User: How can a nanobody grip a largely helical surface where greasy side chains lie among charged ones? The target is a bacterial DUF1858 domain-containing protein.

Target: MRPAPCRRGRSCYPMAEKKISGDMVINEVIRQYPWTLPIFHRYEVDSCCGGANTIAFAASMQGLDLDLILAELESAAAGEE

Starting nanobody: EVQLVESGGGLVQAGGSLRLSCAASGFTISGQSVTWYRQAPGKEREWVAAISLLGRINYADSVKGRFTISRDNSKNTVYLQMNSLKPEDTAVYYCNVLDFENEYRYRSYWGQGTQVTVSS

The predicted pose of the binder on its target:
């Protein structure tokens, strides 16, 4: 299988490496990026022992859209200066 | 005993500056993540600025370029320098520490808060 050709005027570099994935533990993400805590709080996945779960597991248990949560978290993590 | 004390609040005119302090006792603040939150009357508490234990820093969009968080390990204190203040910055400001025992649990510690009032 051949790799897709690069679009004209764009770099052929891999997409920027994601900082947050669904297999990460919620509390470890909060530890590294404390400003993500309000995001987890809004989805109510960080209380008590819920923060010990992965993002994917917590989203699954509550019927939440994992891709939406991850996009919001990644945007927050990417905003650091 | 873990204790956090905020100070440095007050009344200031729009365009002015204040520096808030969050002094910690009972633990070393440089080894923990510290977040400044604020809460205006009738509104939910919102995060403002944070510094992680690894030194990652971030700000809420509404304060970027105006506020600067910093840490002084010799005084076990985290600061929030607030410049170009606006009336919408009026709130009680709290510092929060997340004290992680392991990847499964953390304790959240809060100070009592310091009032910031920005007049137009």
């Amino acid at each position: 299988m051949r790799p897709a050709p690069c679009r004209r005027g764009r770099s052929c570099y891999p997409m920027a490496e994601k900082k947050i994935s669904g297999d990460m533990v919620i509390n470890e993400v909060i530890r590294q990026y404390p400003w993500t805590l309000p995001i987890f709080h809004r989805y109510e996945v960080d209380s008590c022992c819920g923060g010990a779960n992965t993002i994917a597991f917590a989203a699954s248990m509550q019927g939440l859209d994992l891709d939406l949560i991850l996009a919001e978290l990644e945007s927050a993590a990417a905003g650091e200066e | 005993e873990v204790q956090l004390v905020e100070s440095g609040g007050g009344l200031v005119q729009a365009g002015g500056s204040l520096r808030l302090s969050c002094a910690a006792s009972g633990f070393t603040i440089s080894g923990q993540s510290v977040t400044w939150y604020r809460q205006a009357p009738g509104k939910e508490r919102e995060w403002v600025a944070a510094i992680s234990l690894l030194g990652r820093i971030n700000y809420a969009d509404s304060v970027k370029g105006r506020f600067t968080i910093s840490r002084d390990n010799s005084k076990n204190t985290v600061y929030l320098q607030m410049n170009s203040l606006k009336p919408e910055d009026t709130a009680v400001y709290y510092c929060n520490v997340l004290d992680f025992e392991n990847e499964y649990r953390y304790r959240s510690y809060w100070g009592q808060g310091t009032q910031v009032t920005v007049s137009s």

Expert: It must cover the nonpolar groups without stranding the polar ones. The structures and binding effects here come from a prediction model, so they are plausible estimates rather than measurements. Residues are numbered sequentially along each chain, not by an antibody scheme.

User: Ser52 in the binder's CDR2 rests against target Pro34. What does S52G do?

Expert: It is predicted to impair binding. The model cannot place the variant reliably, perhaps because glycine removes a small contact and loosens the loop.

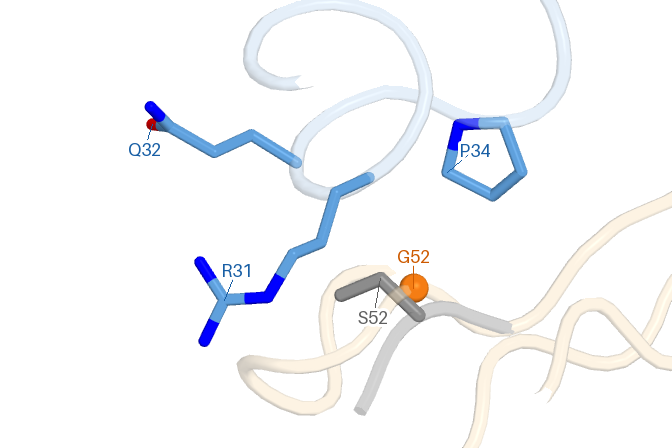
S52G laid onto the earlier pose near target Arg31, Gln32 and Pro34, with the old side chain gray, the new orange and the target blue. Dashes in these pictures mark polar contacts in a single prediction; some don't hold up in repeat predictions, and the text doesn't count them.

User: And S52D/Y106H? Tyr106 in CDR3 lies against target Asn27.

Expert: The calculation strongly disfavors the pair, and the pose is uncertain. A charge beside proline could be costly, but either swap may be responsible.

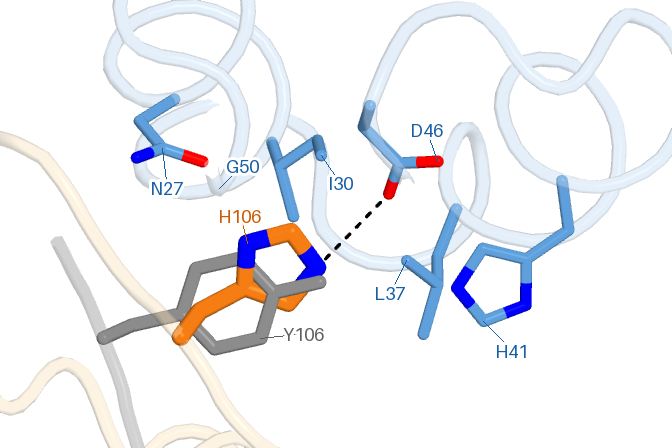
Y106H with target Asn27, Ile30 and Leu37.

User: Glu103 in CDR3 only grazes target Val25, Asn27, Glu28 and Gly51. What about E103Q?

Expert: The predicted effect is negative, with no dependable pose. Such faint contacts don't explain it.

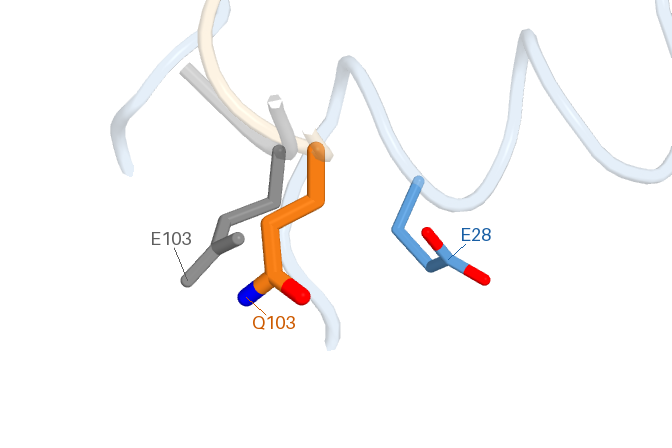
E103Q laid onto the earlier pose near target Glu28.

User: R56N/Y106I changes Tyr106 along with CDR2's Arg56, which touches target Tyr33 and Trp35 and forms a salt bridge with Glu80.

Expert: That is computed to be very unfavorable, and the placement is unclear. Asparagine cannot form the salt bridge, though the lost aromatic ring may also matter.

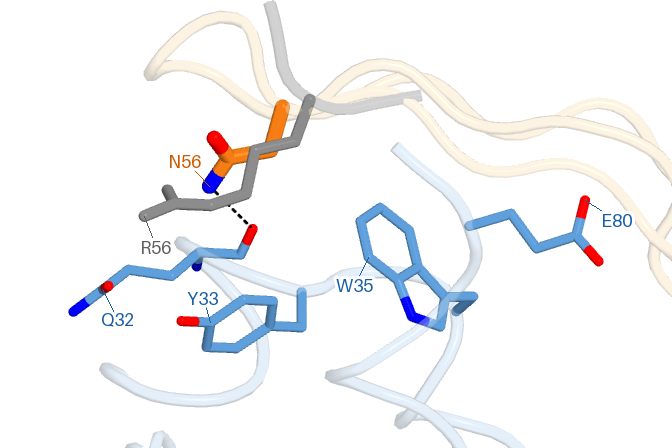
R56N with target Tyr33, Trp35 and Glu80.

User: I57L/N58Q? In CDR2, Ile57 makes a backbone-to-backbone hydrogen bond with target Glu81. Asn58 touches target Trp35 and Glu80 and hydrogen-bonds to Ala76's backbone.

Expert: These swaps are predicted to diminish binding sharply, leaving no trustworthy pose. Glutamine's extra length may misplace the amide, but its effect isn't isolated.

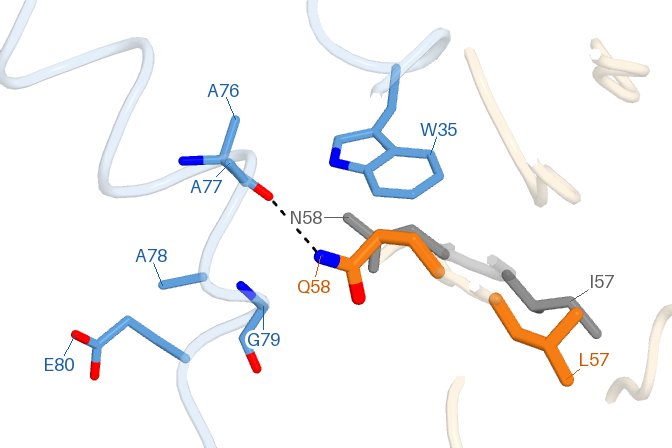
I57L/N58Q with target Trp35, Ala76 and Glu80.

User: S30R/E103P alters the lightly touching Glu103 and CDR1's Ser30, which has no steady target contact.

Expert: The calculation disfavors it and settles on no clear pose. Proline might distort CDR3, but the contacts offer no explanation. The starting nanobody remains the working design.

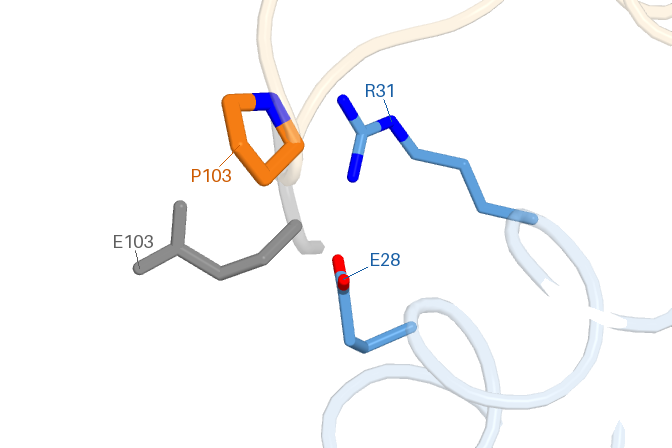
E103P laid onto the earlier pose near target Glu28 and Arg31.

User: Thr35 in CDR1 just brushes target Pro34. How does T35L fare?

Expert: It is predicted to improve binding and enters the working design. Leucine sits against Pro34, probably giving that nonpolar ring better cover. Elsewhere, binder Arg56 and Glu103 gain hydrogen bonds to the backbones of target Gln32 and Glu28, respectively, while binder Phe100 loses contact with target Asn27.

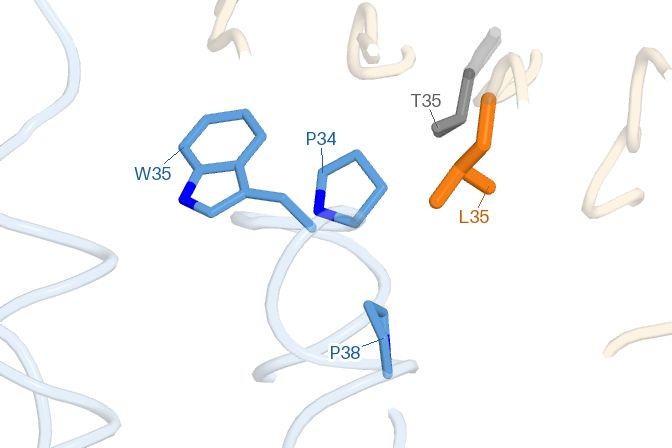
T35L with target Pro34, Trp35 and Pro38.

User: Next is I57V/Y106T. Ile57 now skims target Trp35, Glu80 and Glu81, while Tyr106 touches target Asn27 and hydrogen-bonds to Ser47.

Expert: The predicted effect is strongly negative, and the pose is unresolved. Threonine keeps a hydroxyl but probably lacks the ring's reach; valine may contribute too.

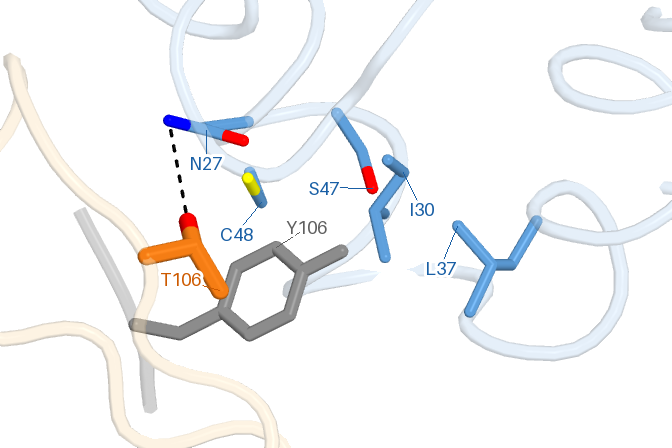
Y106T with target Asn27, Leu37 and Ser47.

User: What about I57K/F100W? Besides that same Ile57, it changes CDR3's Phe100, which lies against target Ile30 and Arg31.

Expert: The calculation favors the pair, and both are kept. Trp100 spans target Asn27, Ile30 and Arg31, while Lys57 bonds backbone to backbone with target Glu81. Binder Tyr104 gains contact and a hydrogen bond with target Glu28, although Leu35's Pro34 contact and Glu103's backbone bond fade. A broader ring and a positive charge near the target's acidic tail could each help.

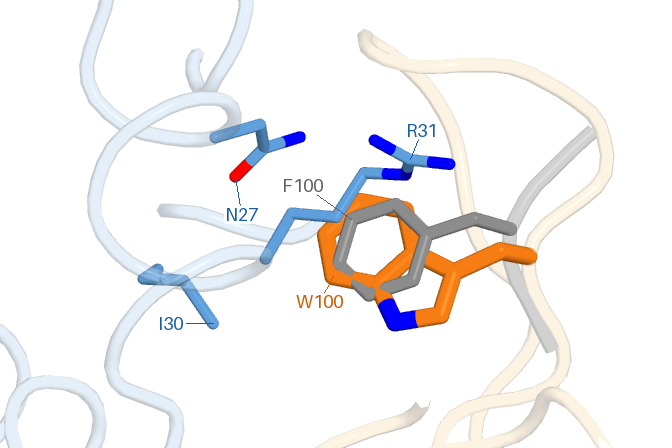
F100W with target Asn27, Ile30 and Arg31.

User: S33Q/S52T? Both binder serines, in CDR1 and CDR2, touch target Pro34.

Expert: This is computed to be unfavorable. Both replacements keep that contact, Gln33 also meets target Arg31 and hydrogen-bonds to its backbone, and Thr52 reaches target Trp35. Added contacts don't explain the loss, though crowding might.

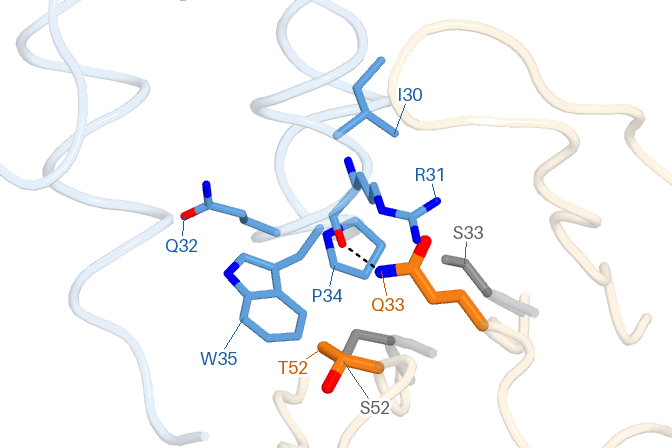
S33Q/S52T with target Arg31, Pro34 and Trp35.

User: N58V/R105Q changes Asn58, still bonded to target Ala76, and CDR3's Arg105, which grazes target Asn27.

Expert: The calculation heavily disfavors it. Val58 still touches target Trp35 and Glu80 but cannot make the hydrogen bond, the likeliest cost. Gln105 stays marginal, and Leu35 regains target Pro34.

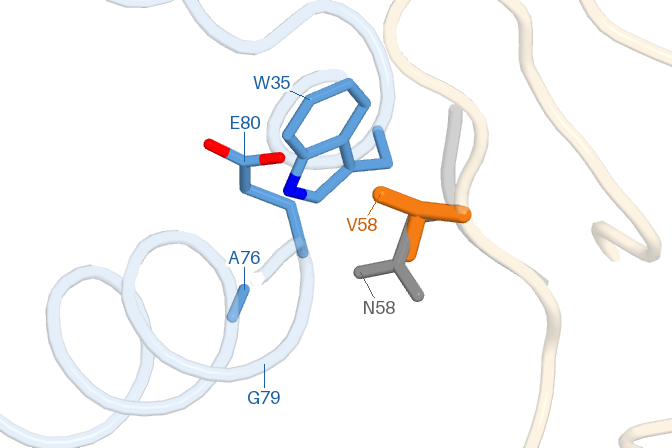
N58V with target Trp35, Ala76 and Glu80.

User: And W100F/E103T? Trp100 covers target Asn27, Ile30 and Arg31, while Glu103 brushes Asn27, Glu28 and Arg31.

Expert: Together they are predicted to impair binding. Phe100 keeps the same partners, Thr103 meets target Glu28 and Leu35 regains Pro34. Binder Tyr104, however, loses its contact and hydrogen bond with Glu28, which may account for the decline.

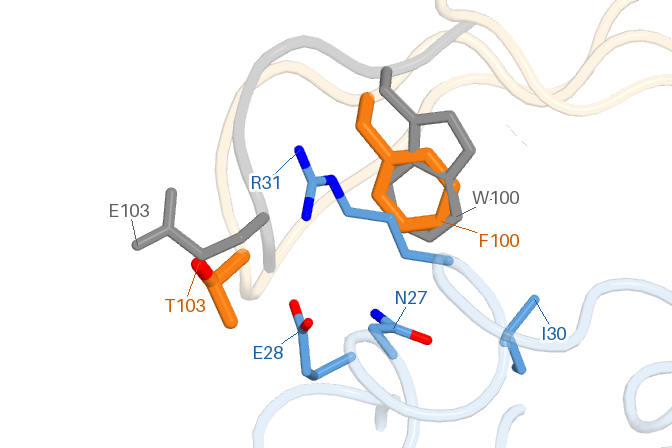
W100F/E103T with target Asn27, Glu28, Ile30 and Arg31.

User: S33M/A50W? Ser33 touches target Pro34, and CDR2's Ala50 sits against both Pro34 and Trp35.

Expert: The predicted effect is severely negative, with no reliable placement. There is probably too little room for so much bulk.

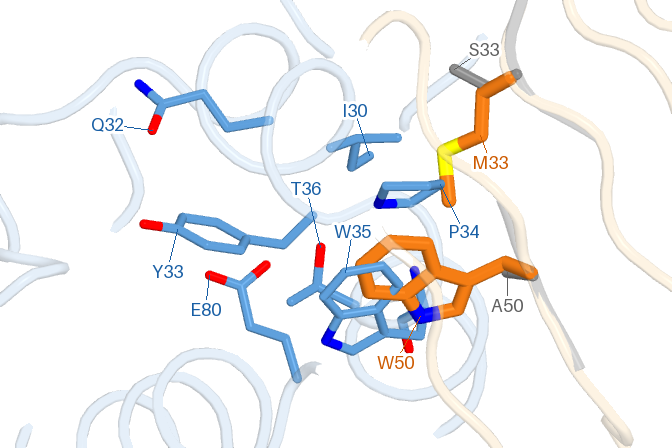
S33M/A50W laid onto the earlier pose near target Pro34 and Trp35.

User: In CDR2, Leu53 lies against target Arg31 and Tyr59 hardly reaches target Glu81. What does L53Q/Y59F do?

Expert: It is predicted to boost binding, so both swaps join the working design. Gln53 keeps the Arg31 contact, Phe59 settles against Glu81, and Leu35 returns to target Pro34. Glutamine may suit a charged neighbor better than leucine, but the credit can't be divided.

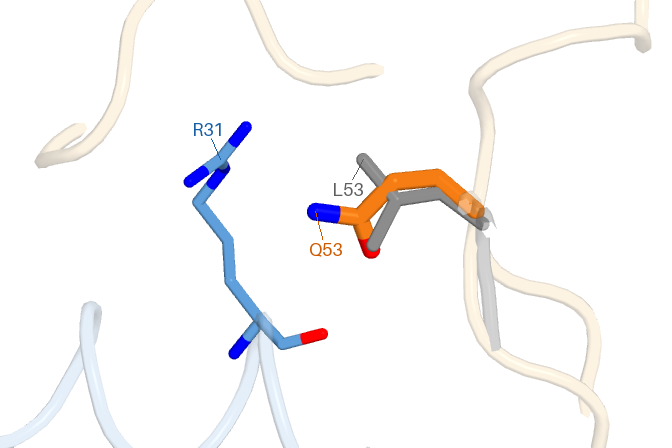
L53Q with target Arg31.

User: R105N/Y106F? Arg105 grazes target Asn27, while Tyr106 touches Asn27 and Ser47 and hydrogen-bonds to the latter.

Expert: The predicted effect is about neutral, and the working design stays as it is. Asn105 remains peripheral, and Phe106 keeps Asn27 but loses Ser47. Binder Glu103 no longer lies near the like charge of target Glu28, so small effects may cancel.

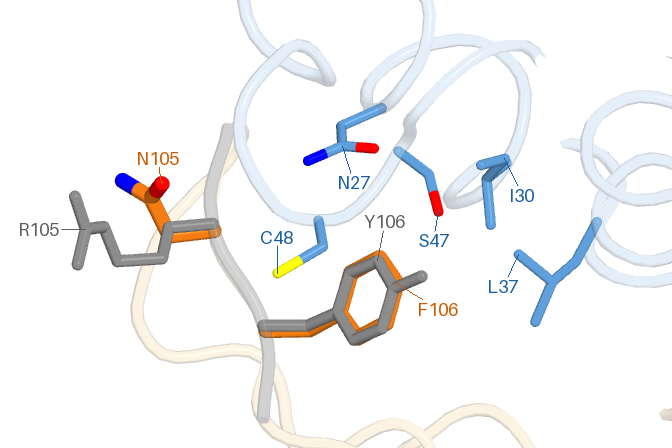
R105N/Y106F with target Asn27, Leu37 and Ser47.

User: Leu35 now touches target Pro34 and Leu37, and Ser52 still touches Pro34. What about L35V/S52Q?

Expert: That is computed to be highly unfavorable, and the pose is doubtful. Valine may fall short of the nonpolar patch while glutamine crowds it.

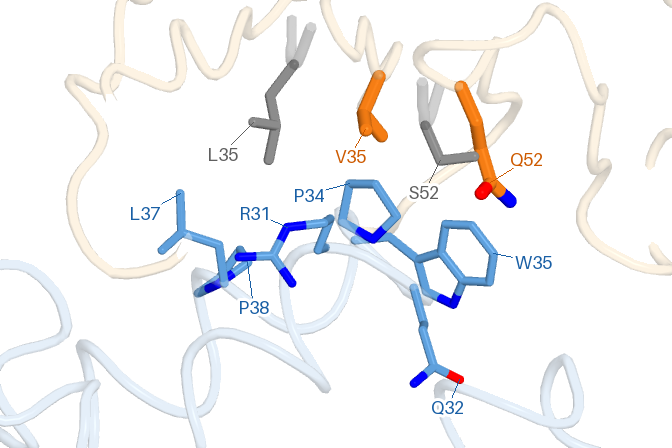
L35V/S52Q with target Pro34, Trp35 and Leu37.

User: And L35P/S52N, at the same positions?

Expert: It is predicted to diminish binding greatly. Pro35 only skims target Pro34, while Asn52 touches Pro34 and Trp35 and hydrogen-bonds to target Gln32's backbone. Binder Ser33 and Asn58 gain contacts, but Arg56 leaves target Tyr33 and Trp35 and nears the like-charged Lys19. Lost nonpolar cover plausibly outweighs the gains.

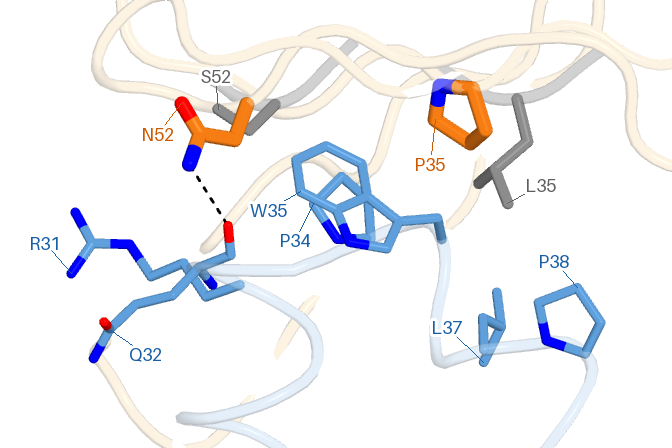
L35P/S52N with target Gln32, Pro34, Trp35 and Leu37.

User: Q32A/Y106F? The binder's Gln32, in CDR1, has no steady target contact, and Tyr106 still meets target Asn27 and Ser47.

Expert: This pair is favored by the calculation and carried forward. Phe106 touches both residues without the hydrogen bond, suggesting the hydroxyl is dispensable. Ala32 makes no steady contact either, so the contacts leave the gain unexplained.

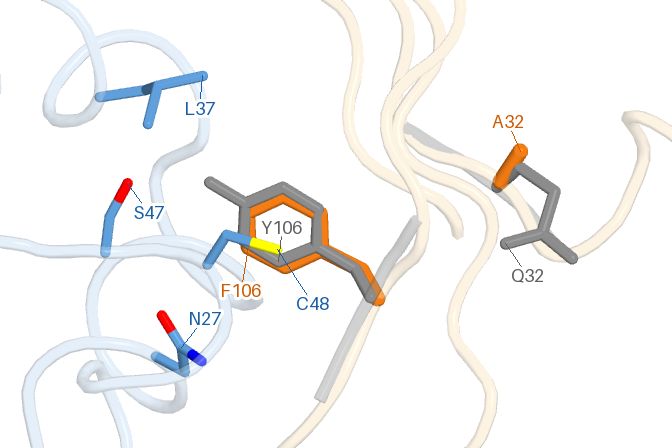
Q32A/Y106F with target Asn27, Leu37 and Ser47.

User: S52Y/Y104R? Ser52 adjoins target Pro34. CDR3's Tyr104 touches target Val25 and Glu28, hydrogen-bonds to Glu28, and bonds through its backbone to Asn27.

Expert: The calculation strongly disfavors it and gives no credible pose. Tyrosine may not fit at 52, and arginine may not replace the ring at 104.

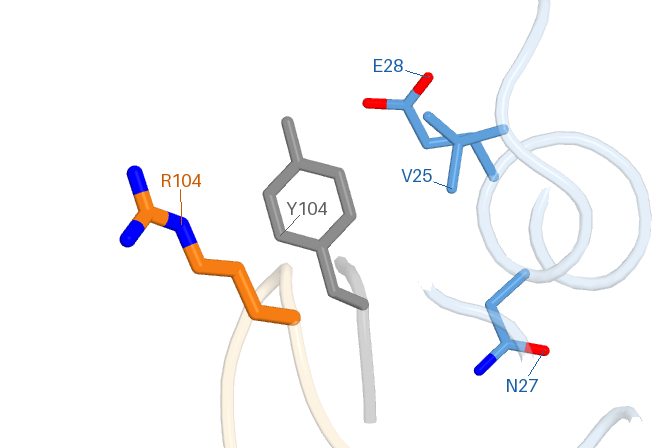
Y104R laid onto the earlier pose near target Val25, Asn27 and Glu28.

User: Which design comes out best, and what does this target want?

Expert: The best carries Q32A/T35L/L53Q/I57K/Y59F/F100W/Y106F. It is predicted to bind far better than the start, with a confidently modelled interface.

Its sequence: EVQLVESGGGLVQAGGSLRLSCAASGFTISGASVLWYRQAPGKEREWVAAISQLGRKNFADSVKGRFTISRDNSKNTVYLQMNSLKPEDTAVYYCNVLDWENEYRFRSYWGQGTQVTVSS

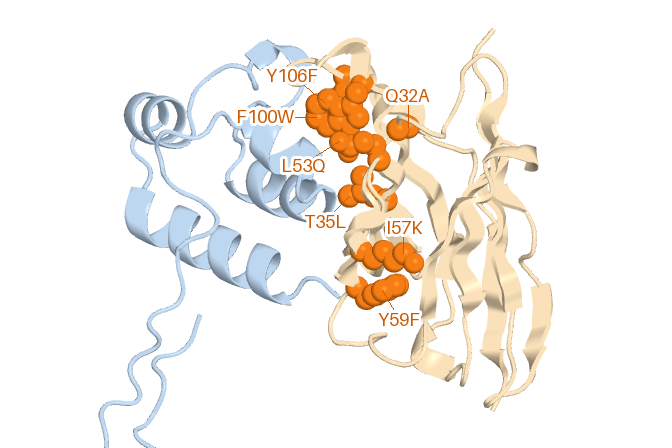
The final complex, target pale blue and binder pale orange, with changed side chains as orange spheres.

The predictions favor nonpolar cover for target Pro34, Trp35, Leu37 and Pro38, supplied by binder Leu35, Leu98 and framework Trp47, with small residues at 33, 50 and 52. They favor aromatics in CDR3: Trp100 over target Asn27, Ile30 and Arg31, Tyr104 at Val25 and Glu28, and Phe106 at Asn27 and Ser47. Binder Gln53 also meets Arg31. At the target's acidic end, they favor binder Arg56 pairing with Glu80, Asn58 bonding to Ala76's backbone, and Lys57 and Phe59 beside Glu81.

They argue against bulk at 33, 50 and 52, glycine at 52, losing the six-membered ring at 106, and replacing Arg56, Asn58, Glu103 or Tyr104. Most of this rests on paired swaps, since only T35L, S52G and E103Q are tested alone.